# Antibody variants against the molybdopterin synthase sulfur carrier subunit

Target, the molybdopterin synthase sulfur carrier subunit: MNVRYFAAARAAAGVDEERFELPAGSTVESLLAAVLDVERPGPPAGTPPLDRILARSSFLLNEVAVRDRTTVLAAGDVVDVLPPFAGG

Starting antibody Fv, with heavy (H:) and light (L:) chains each numbered sequentially: VH: QVQLVQSGAEVKKPGASVKVSCKASGYEFSFYYMNWMRQAPGQGLEWMGWIDPRNGVTKYADKFQGRVTFTLDTSISTAYMELSRLRSDDTAVYYCARGHYVSYKLKYWGQGTLVTVSS VL: DVVMTQSPLSLPVTLGQPASISCRSSQSLLNSNGKTLLHWYLQKPGQSPQLLIYKVSNRASGVPDRFSGSGSGTDFTLKISRVEAEDVGVYYCMQATHLPPTFGQGTKLEIK

A model of the two together, with the target as the first chain:
């Protein structure tokens, strides 16, 4: 499955898109754990670390909003990482 | 800056209990296991178990089953390890360390807490 | 439990020379998903352990490229291409393929 990163998530991940191979029955939550296992250069100055960004992000699975992170994924799925707008 | 800050050194008598705290900062507490290890003076590292902050589920090494309890206060991002019925061979430095859910790598460690058990 | 055996237990090295540490497991560390969860840590004198290598051969961020890991199955090696004074300490392998995770006994690296 592929993960696409947007806005602050792209900056923190250091890439636009990544491919992950996960066991059958893996969930969105499993995918996020795999994303966080990747050792990366530190985020640019002013960008929060990726785990903080993911905690506040919303996700699309094949362009459909994910309501439940226990949603099971398939090998060809695409997950988009959408950080929140600055609200404060 | 990820940081794990443990409570200070403790001196205990045999038969007592000790509770060590580990306050986490700089990362999302719910995305990682909190692991506990110990190291007796001049000895190697020994894994004691972990707690999952998402649901409070624990895994204890068989050696400590029945004597150790891991707890959390998620409102302050703090993990606790309590070891009961202490004996002199429980004298060690106790570490918390952040563990990854997939690889179980222990990237960030607390500074350690010396627990001395003596009569 | 999986027993992790390190050799040597004591490793005196001349500055600038290579060093090699072996770690052997009592059973294969290759899991059914094709992953090998074998990690290396360095504990410098008076410090907490620090992650050097994860999943056999991946350097943790900030770890110099003079450190490398290799191996498969039951036999694993940590190599330091040129030892520096800051490399002094005790090196531990840890397996996490099988629960519970277990550590090797440690290898104390010293400068001659």
């Amino acid at each position: 499955m592929n993960v696409r990163y947007f806005a602050a998530a792209r900056a923190a991940a250091g890439v636009d898109e990544e491919r992950f191979e996960l066991p059958a029955g893996s969930t969105v939550e499993s995918l996020l754990a795999a994303v966080l296992d990747v050792e990366r250069p530190g985020p640019p100055a002013g960008t929060p670390p990726l785990d903080r960004i993911l905690a506040r992000s919303s996700f699309l699975l094949n362009e459909v909003a994910v309501r439940d992170r226990t949603t099971v994924l398939a090998a060809g799925d695409v997950v988009d990482v959408l950080p929140p707008f600055a609200g404060g | 800056q990820v940081q794990l800050v443990q409570s200070g050194a403790e001196v205990k008598k045999p038969g007592a209990s000790v509770k060590v705290s580990c306050k986490a900062s700089g990362y999302e507490f719910s995305f990682y296991y909190m692991n506990w290890m110990r190291q007796a003076p001049g000895q190697g590292l020994e894994w004691m178990g972990w707690i999952d902050p998402r649901n409070g589920v624990t895994k204890y090494a068989d050696k400590f089953q029945g004597r150790v309890t891991f707890t959390l206060d998620t409102s302050i991002s703090t993990a606790y390890m309590e070891l009961s019925r202490l004996r002199s061979d429980d004298t060690a430095v106790y570490y918390c360390a952040r563990g990854h859910y997939v690889s179980y790598k222990l990237k960030y460690w607390g500074q350690g807490t010396l627990v001395t058990v003596s009569s | 439990d999986v027993v992790m055996t390190q050799s040597p237990l004591s490793l005196p090295v001349t500055l600038g020379q290579p060093a090699s540490i072996s770690c052997r497991s009592s059973q294969s560390l290759l899991n059914s998903n094709g992953k090998t969860l074998l990690h290396w840590y360095l504990q410098k004198p008076g410090q907490s352990p620090q992650l050097l290598i994860y999943k056999v051969s991946n350097r943790a961020s900030g770890v110099p490229d003079r450190f490398s890991g290799s191996g498969s199955g039951t036999d694993f090696t940590l190599k330091i291409s040129r030892v520096e004074a800051e490399d002094v300490g005790v090196y531990y392998c840890m397996q996490a393929t099988h629960l519970p995770p277990t550590f090797g006994q440690g290898t104390k690296l010293e400068i001659k």

All structures and binding outcomes described here are computational predictions, and none has been measured.

## CDR-H1 and the light chain

What happens when H:Y32L puts leucine in place of a CDR-H1 tyrosine?

Prediction: A large loss against the starting design, which serves as the first parent. H:Tyr32 rests against target Asp51, and with leucine there the complex cannot be modelled reliably. A branched aliphatic side chain may be a poor substitute for the flat ring and its hydroxyl.

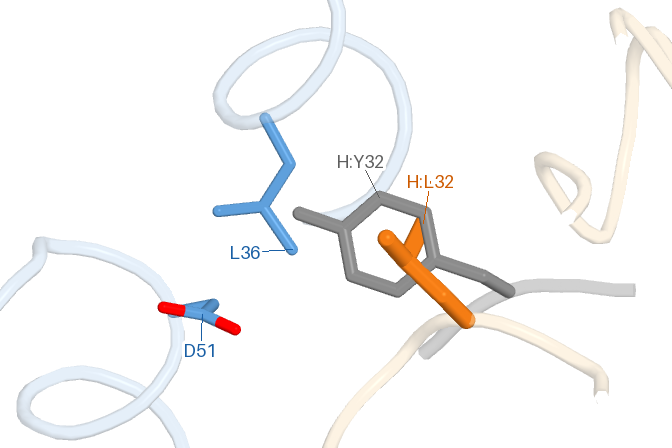
H:Y32L beside target Leu36 and Asp51, with the old side chain in gray, the new one in orange and target residues in blue. The close-ups each come from a single predicted structure, whose polar contacts are dashed; the text follows the consensus of the predictions, so the two can differ.

How does L:N33M, in CDR-L1, affect binding?

Prediction: It is predicted to improve binding, and this design becomes the parent. L:Asn33 only grazes target Pro23, whereas methionine settles against it, plausibly because a flexible, nonpolar side chain suits the proline ring. Elsewhere, H:Val102 gains contact with target Asp37, while H:His100 loses its hydrogen bonds to the backbone of target Ala33 and Asp37.

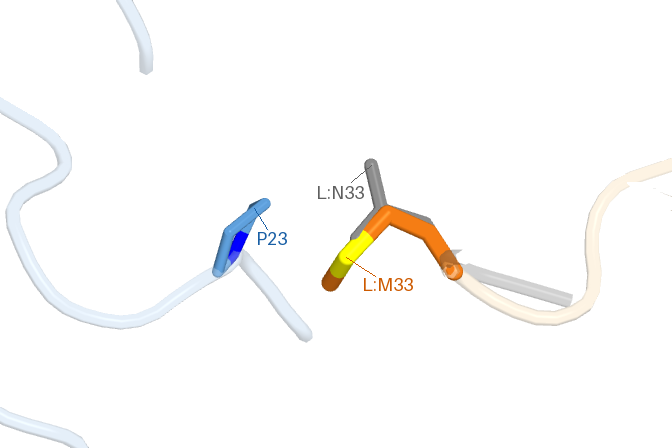
L:N33M beside target Pro23.

What does H:Y32A do in CDR-H1?

Prediction: Predicted affinity is much lower. In this parent H:Tyr32 only brushes target Leu36 and Asp51, yet the alanine design has no dependable bound structure. Such light contacts do not explain the loss. Since leucine also fares badly, the ring may help to shape the binding loops.

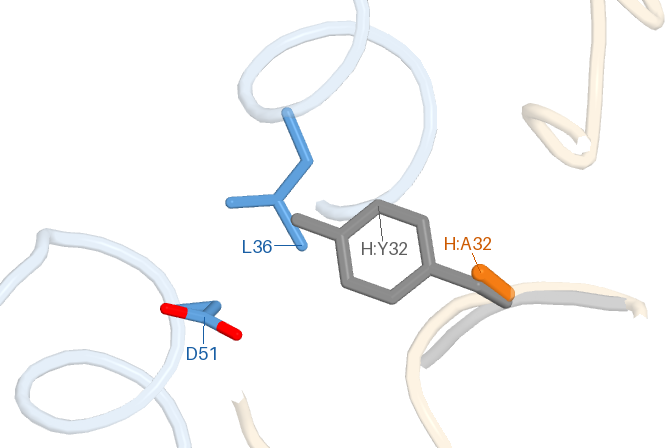
H:Y32A overlaid on the parent's pose, near target Leu36 and Asp51.

What if L:Y54K swaps a framework tyrosine for lysine?

Prediction: The change is predicted to impair binding severely. L:Tyr54 lies against target Glu39, and the lysine design cannot be placed on the target with confidence. Although lysine could in principle pair with glutamate, the broad aromatic surface seems more useful here than another positive charge.

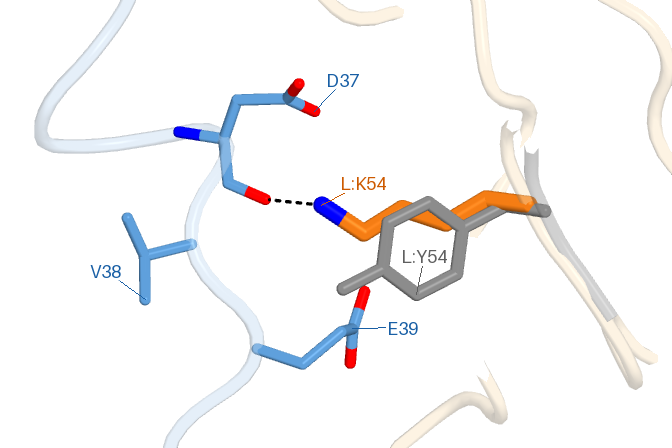
L:Y54K with target Asp37, Val38 and Glu39.

## Around target Asp37 and Glu39

How does the CDR-H3 pair H:Y101L/H:S103M fare?

Prediction: It brings a large predicted loss. In the parent, H:Tyr101 hardly reaches target Ala33, while H:Ser103 forms a hydrogen bond to target Asp37. The new design yields no reliable complex. Methionine lacks the serine hydroxyl, which offers one explanation, but this design cannot separate the two changes.

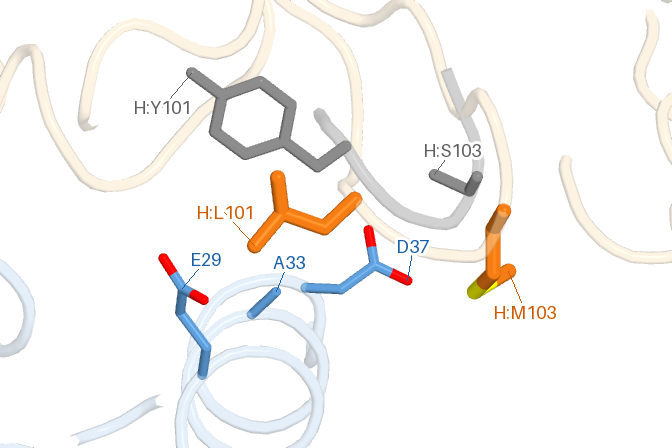
H:Y101L/H:S103M with target Glu29, Ala33 and Asp37.

What follows from H:K105N/L:S61E, in CDR-H3 and CDR-L2?

Prediction: Binding is expected to be far weaker. H:Lys105 forms salt bridges with target Asp37 and Glu39 and a hydrogen bond to the Asp37 backbone, while the backbone of L:Ser61 bonds to Glu39. No trustworthy structure emerges after the changes. Removing a positive charge and adding a negative one probably suits this acidic patch poorly, though neither change is tested alone.

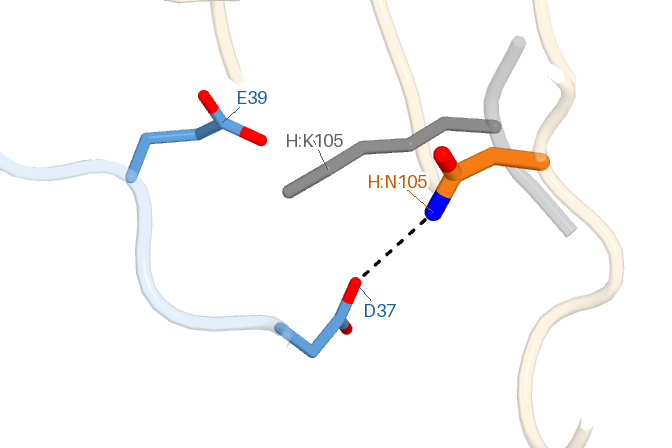
H:K105N with target Asp37 and Glu39.

## The heavy-chain loops along the target helices

What is the effect of H:F31M in CDR-H1?

Prediction: Predicted affinity is about the same, and the parent is kept. H:Phe31 sits against target Leu36, Asp51, Leu54 and Ala55. Methionine keeps the nonpolar partners and gives up Asp51, while H:Glu28 gains contact with target Arg52. Hydrophobic bulk appears to matter more here than aromaticity.

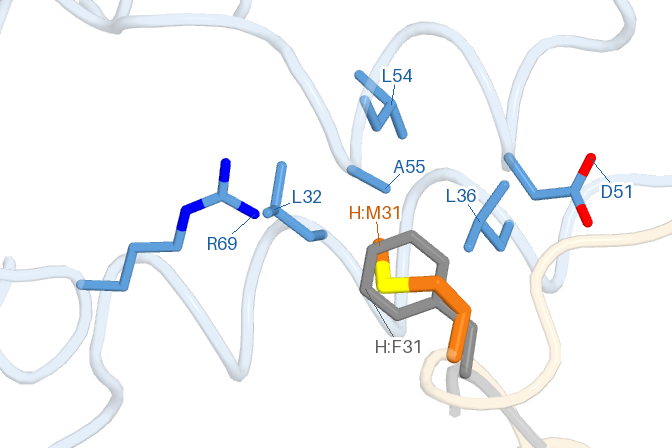
H:F31M among target Leu32, Leu36, Asp51, Leu54, Ala55 and Arg69.

What about H:Y27K, earlier in the same loop?

Prediction: A large loss is predicted. H:Tyr27 hydrogen-bonds to target Arg52 through its backbone, and the lysine design has no well-defined binding mode. Lysine has the same backbone, so that bond alone does not explain the result. The ring may support the loop, or a positive charge may be unwelcome near Arg52.

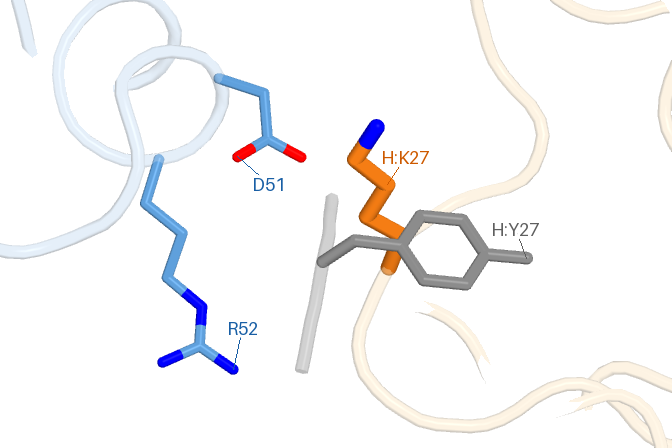
H:Y27K near target Asp51 and Arg52.

How does that lysine behave with a neighbouring aspartate, in H:G26D/H:Y27K?

Prediction: Predicted affinity again falls far below the parent's. H:Gly26 only skims target Pro49 and Arg52, next to the backbone bond from H:Tyr27, and the changed loop gives no credible complex. The added negative charge does not rescue the lysine design, and its own effect remains unknown.

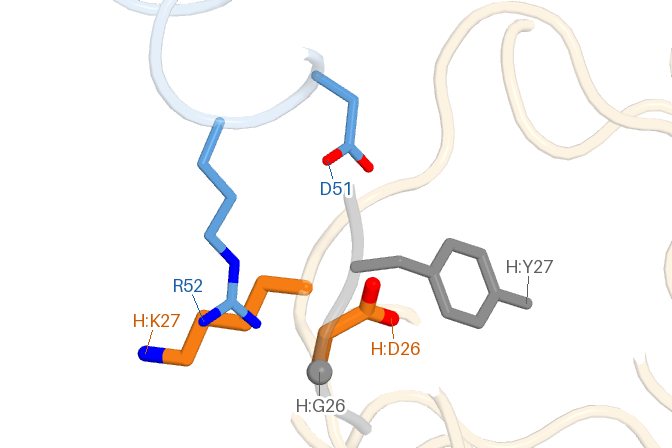
H:G26D/H:Y27K overlaid on the parent's pose, near target Asp51 and Arg52.

What does H:S103K do in CDR-H3?

Prediction: It is predicted to impair binding greatly. H:Ser103 hydrogen-bonds to target Asp37, and although lysine might seem a natural partner for an aspartate, no reliable bound arrangement is found. The position may need a short hydrogen-bond donor whose reach matches the gap.

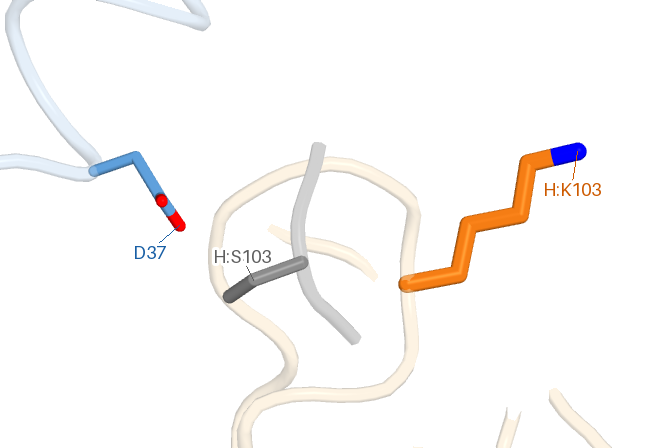
H:S103K overlaid on the parent's pose, beside target Asp37.

What happens when H:E28Q removes a negative charge from CDR-H1?

Prediction: Predicted binding is essentially unchanged, so the parent stays. Like glutamate, glutamine bonds to target Asp51 through its backbone and leans on target Asp51 and Ala55. These contacts apparently do not depend on the charge.

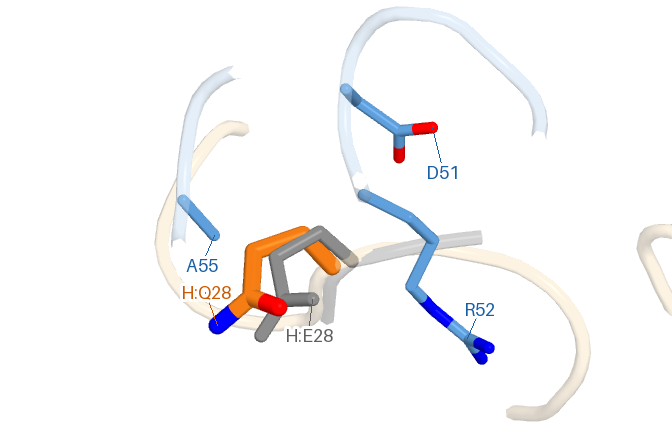
H:E28Q with target Asp51, Arg52 and Ala55.

And when H:F31E adds a negative charge to that loop?

Prediction: The result is a large predicted loss. The parent's contacts from H:Phe31 to target Leu36, Asp51, Leu54 and Ala55 give way to a complex too uncertain to interpret. Unlike methionine, glutamate would bring a charge onto a mostly nonpolar patch and close to Asp51, both likely to be costly.

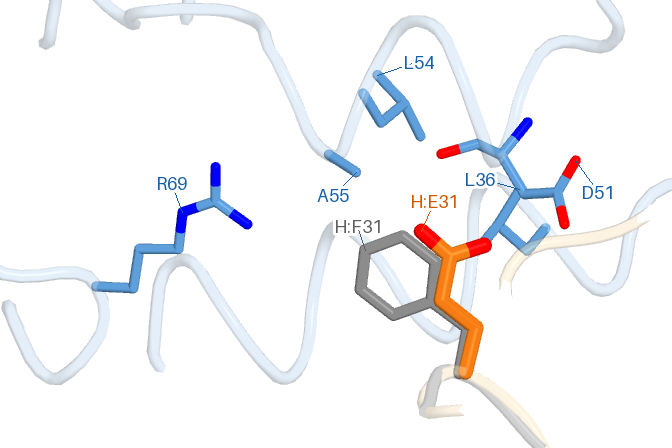
H:F31E overlaid on the parent's pose, among target Leu36, Asp51, Leu54, Ala55 and Arg69.

How do serines in CDR-H1 and CDR-H3, H:F31S/H:V102S, compare with the parent?

Prediction: Computed affinity is much lower. H:Phe31 covers the patch around target Leu36 and Leu54, and H:Val102 lies against target Ala33, Ala34 and Asp37. With both replaced, the antibody has no convincing position on the target. Lost nonpolar packing is a likely cause, but each change's share is unknown.

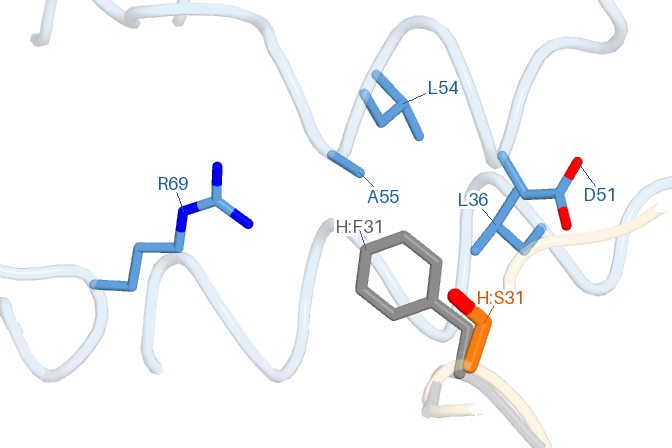
H:F31S overlaid on the parent's pose, among target Leu36, Asp51, Leu54, Ala55 and Arg69.

## CDR-H3 and its neighbouring loops

What comes of H:K105R/L:M33N, which puts arginine in CDR-H3 and returns asparagine to CDR-L1?

Prediction: A predicted gain, and both changes pass into the new parent. H:Arg105 keeps the salt bridges to target Asp37 and Glu39 and the bond to the Asp37 backbone, and it also presses against Glu39. L:Asn33 once more only grazes target Pro23. The backbone of H:Ser103 gains a bond to Asp37, while Glu39 loses its packing with H:Lys107 and its bond to the L:Ser61 backbone.

This design differs from the start only by H:K105R, so arginine accounts for its advantage over the start. The broad guanidinium group may fit the acidic pair better than the lysine amine does.

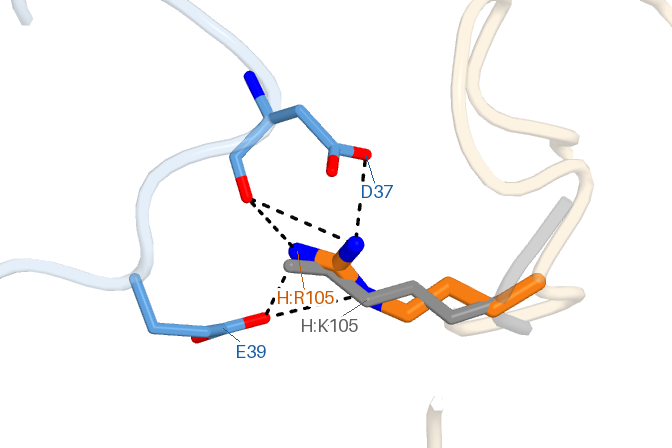
H:K105R with target Asp37 and Glu39.

What is the effect of H:Y101K in CDR-H3?

Prediction: Predicted affinity is much higher, and this design becomes the parent. H:Tyr101 rests on target Ala33 in the preceding parent, whereas lysine scarcely touches it. Meanwhile, H:Phe31 gains contact with target Leu32. The lysine's own contacts do not explain the gain. It may let the loops seat better, or its charge may complement the acidic target surface from a distance.

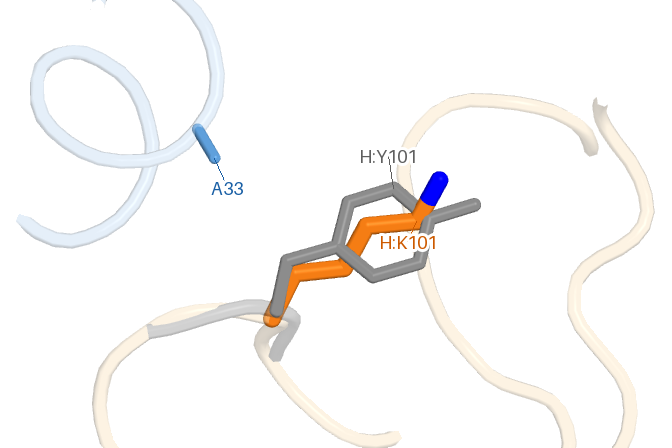
H:Y101K beside target Ala33.

How does L:N33R fare in CDR-L1?

Prediction: It is predicted to impair binding and is not kept. Arginine lies against target Pro23, which asparagine hardly reaches. Methionine makes that contact too, with a predicted gain in an earlier parent, so contact alone seems insufficient. A charged group may suit this spot less well than a nonpolar one.

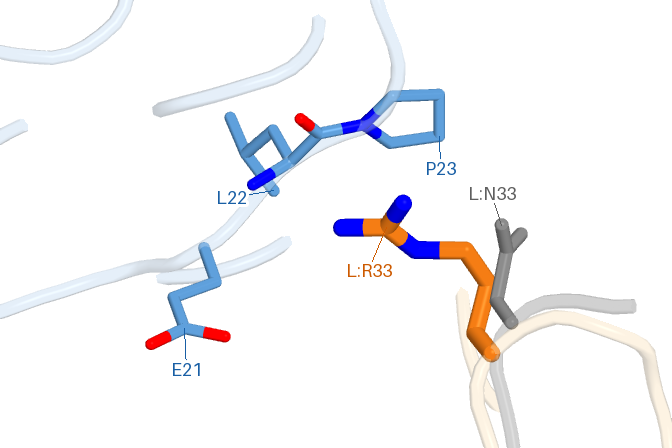
L:N33R with target Glu21, Leu22 and Pro23.

What if H:S103G puts glycine in CDR-H3?

Prediction: A large predicted loss follows. H:Ser103 bonds to target Asp37 through both side chain and backbone, whereas glycine makes no consistent target contact. H:Glu28 also loses its packing and salt bridge with target Arg52, and H:Phe31 loses target Leu32, although L:Asn33 now meets target Pro23. Taken with the lysine design at this position, this suggests that the small hydroxyl side chain anchors the loop.

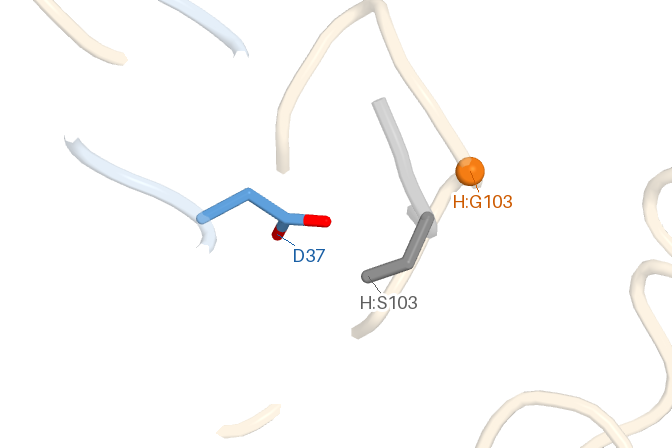
H:S103G beside target Asp37.

What does H:R54E/H:V102Y do across CDR-H2 and CDR-H3?

Prediction: Modelled binding is far weaker. H:Arg54 forms a salt bridge with target Glu29, despite lying near target Arg69. Glutamate still touches Glu29 but sets like charges together, and H:Asp52 now lies close to Glu29 as well. H:Tyr102 keeps valine's contacts with target Ala33 and Ala34 but trades target Asp37 for Leu22.

H:Tyr32 and H:His100 gain contact with target Leu36, while H:Glu28 parts from target Arg52 and H:Phe31 from target Leu32. Repulsion at Glu29 is a plausible cause of the loss, but the bulkier tyrosine may also contribute.

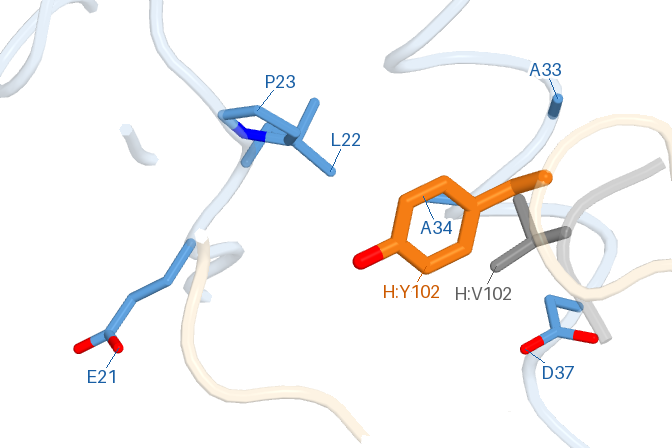
H:V102Y with target Glu21, Leu22, Pro23, Ala33, Ala34 and Asp37.

## The interface as a whole

The best design of the series carries H:Y101K/H:K105R, with a confidently modelled interface and a large predicted gain over the start: VH: QVQLVQSGAEVKKPGASVKVSCKASGYEFSFYYMNWMRQAPGQGLEWMGWIDPRNGVTKYADKFQGRVTFTLDTSISTAYMELSRLRSDDTAVYYCARGHKVSYRLKYWGQGTLVTVSS VL: DVVMTQSPLSLPVTLGQPASISCRSSQSLLNSNGKTLLHWYLQKPGQSPQLLIYKVSNRASGVPDRFSGSGSGTDFTLKISRVEAEDVGVYYCMQATHLPPTFGQGTKLEIK

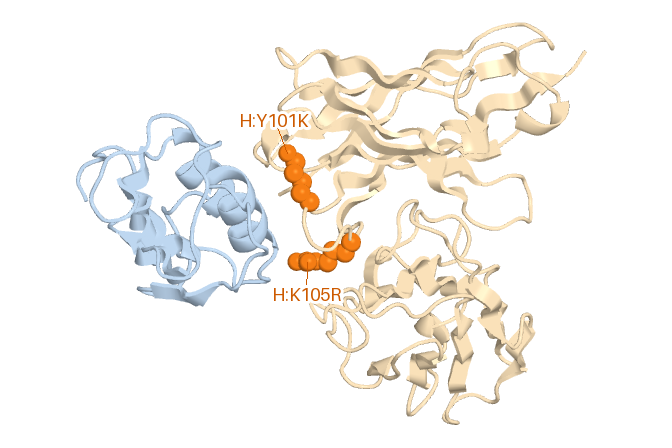
The whole final complex, with the target in pale blue, the binder in pale orange and the side chains changed by H:Y101K/H:K105R as orange spheres.

The predictions favor a binder that surrounds target Asp37 and Glu39 with well-placed positive charges and hydrogen-bond donors. H:Arg105 bridges both acids, L:Lys55 pairs with Asp37 and H:Lys107 with Glu39. The short H:Ser103 bonds to Asp37, and the ring of L:Tyr54 lies against Glu39. Lysine is preferred to tyrosine at H:101, even with little direct contact.

Along the target helices, the predictions favor a large hydrophobic side chain at H:31, phenylalanine or methionine, against target Leu36, Leu54 and Ala55. The best design also keeps H:Val102 on target Ala33 and Ala34, and H:Arg54 opposite target Glu29, though these two are changed only in combinations. Tyrosine is preferred at H:27 and H:32. There is more freedom at H:28, where glutamine matches glutamate, and at L:33, where methionine gives a predicted gain in the starting design.

The predictions argue against a negative charge at H:31, smaller aliphatic residues at H:32, glycine at H:103 and arginine at L:33. Positive charge is favored only in particular places, even on this acidic surface: lysine at H:27, H:103 or L:54 brings a large predicted loss.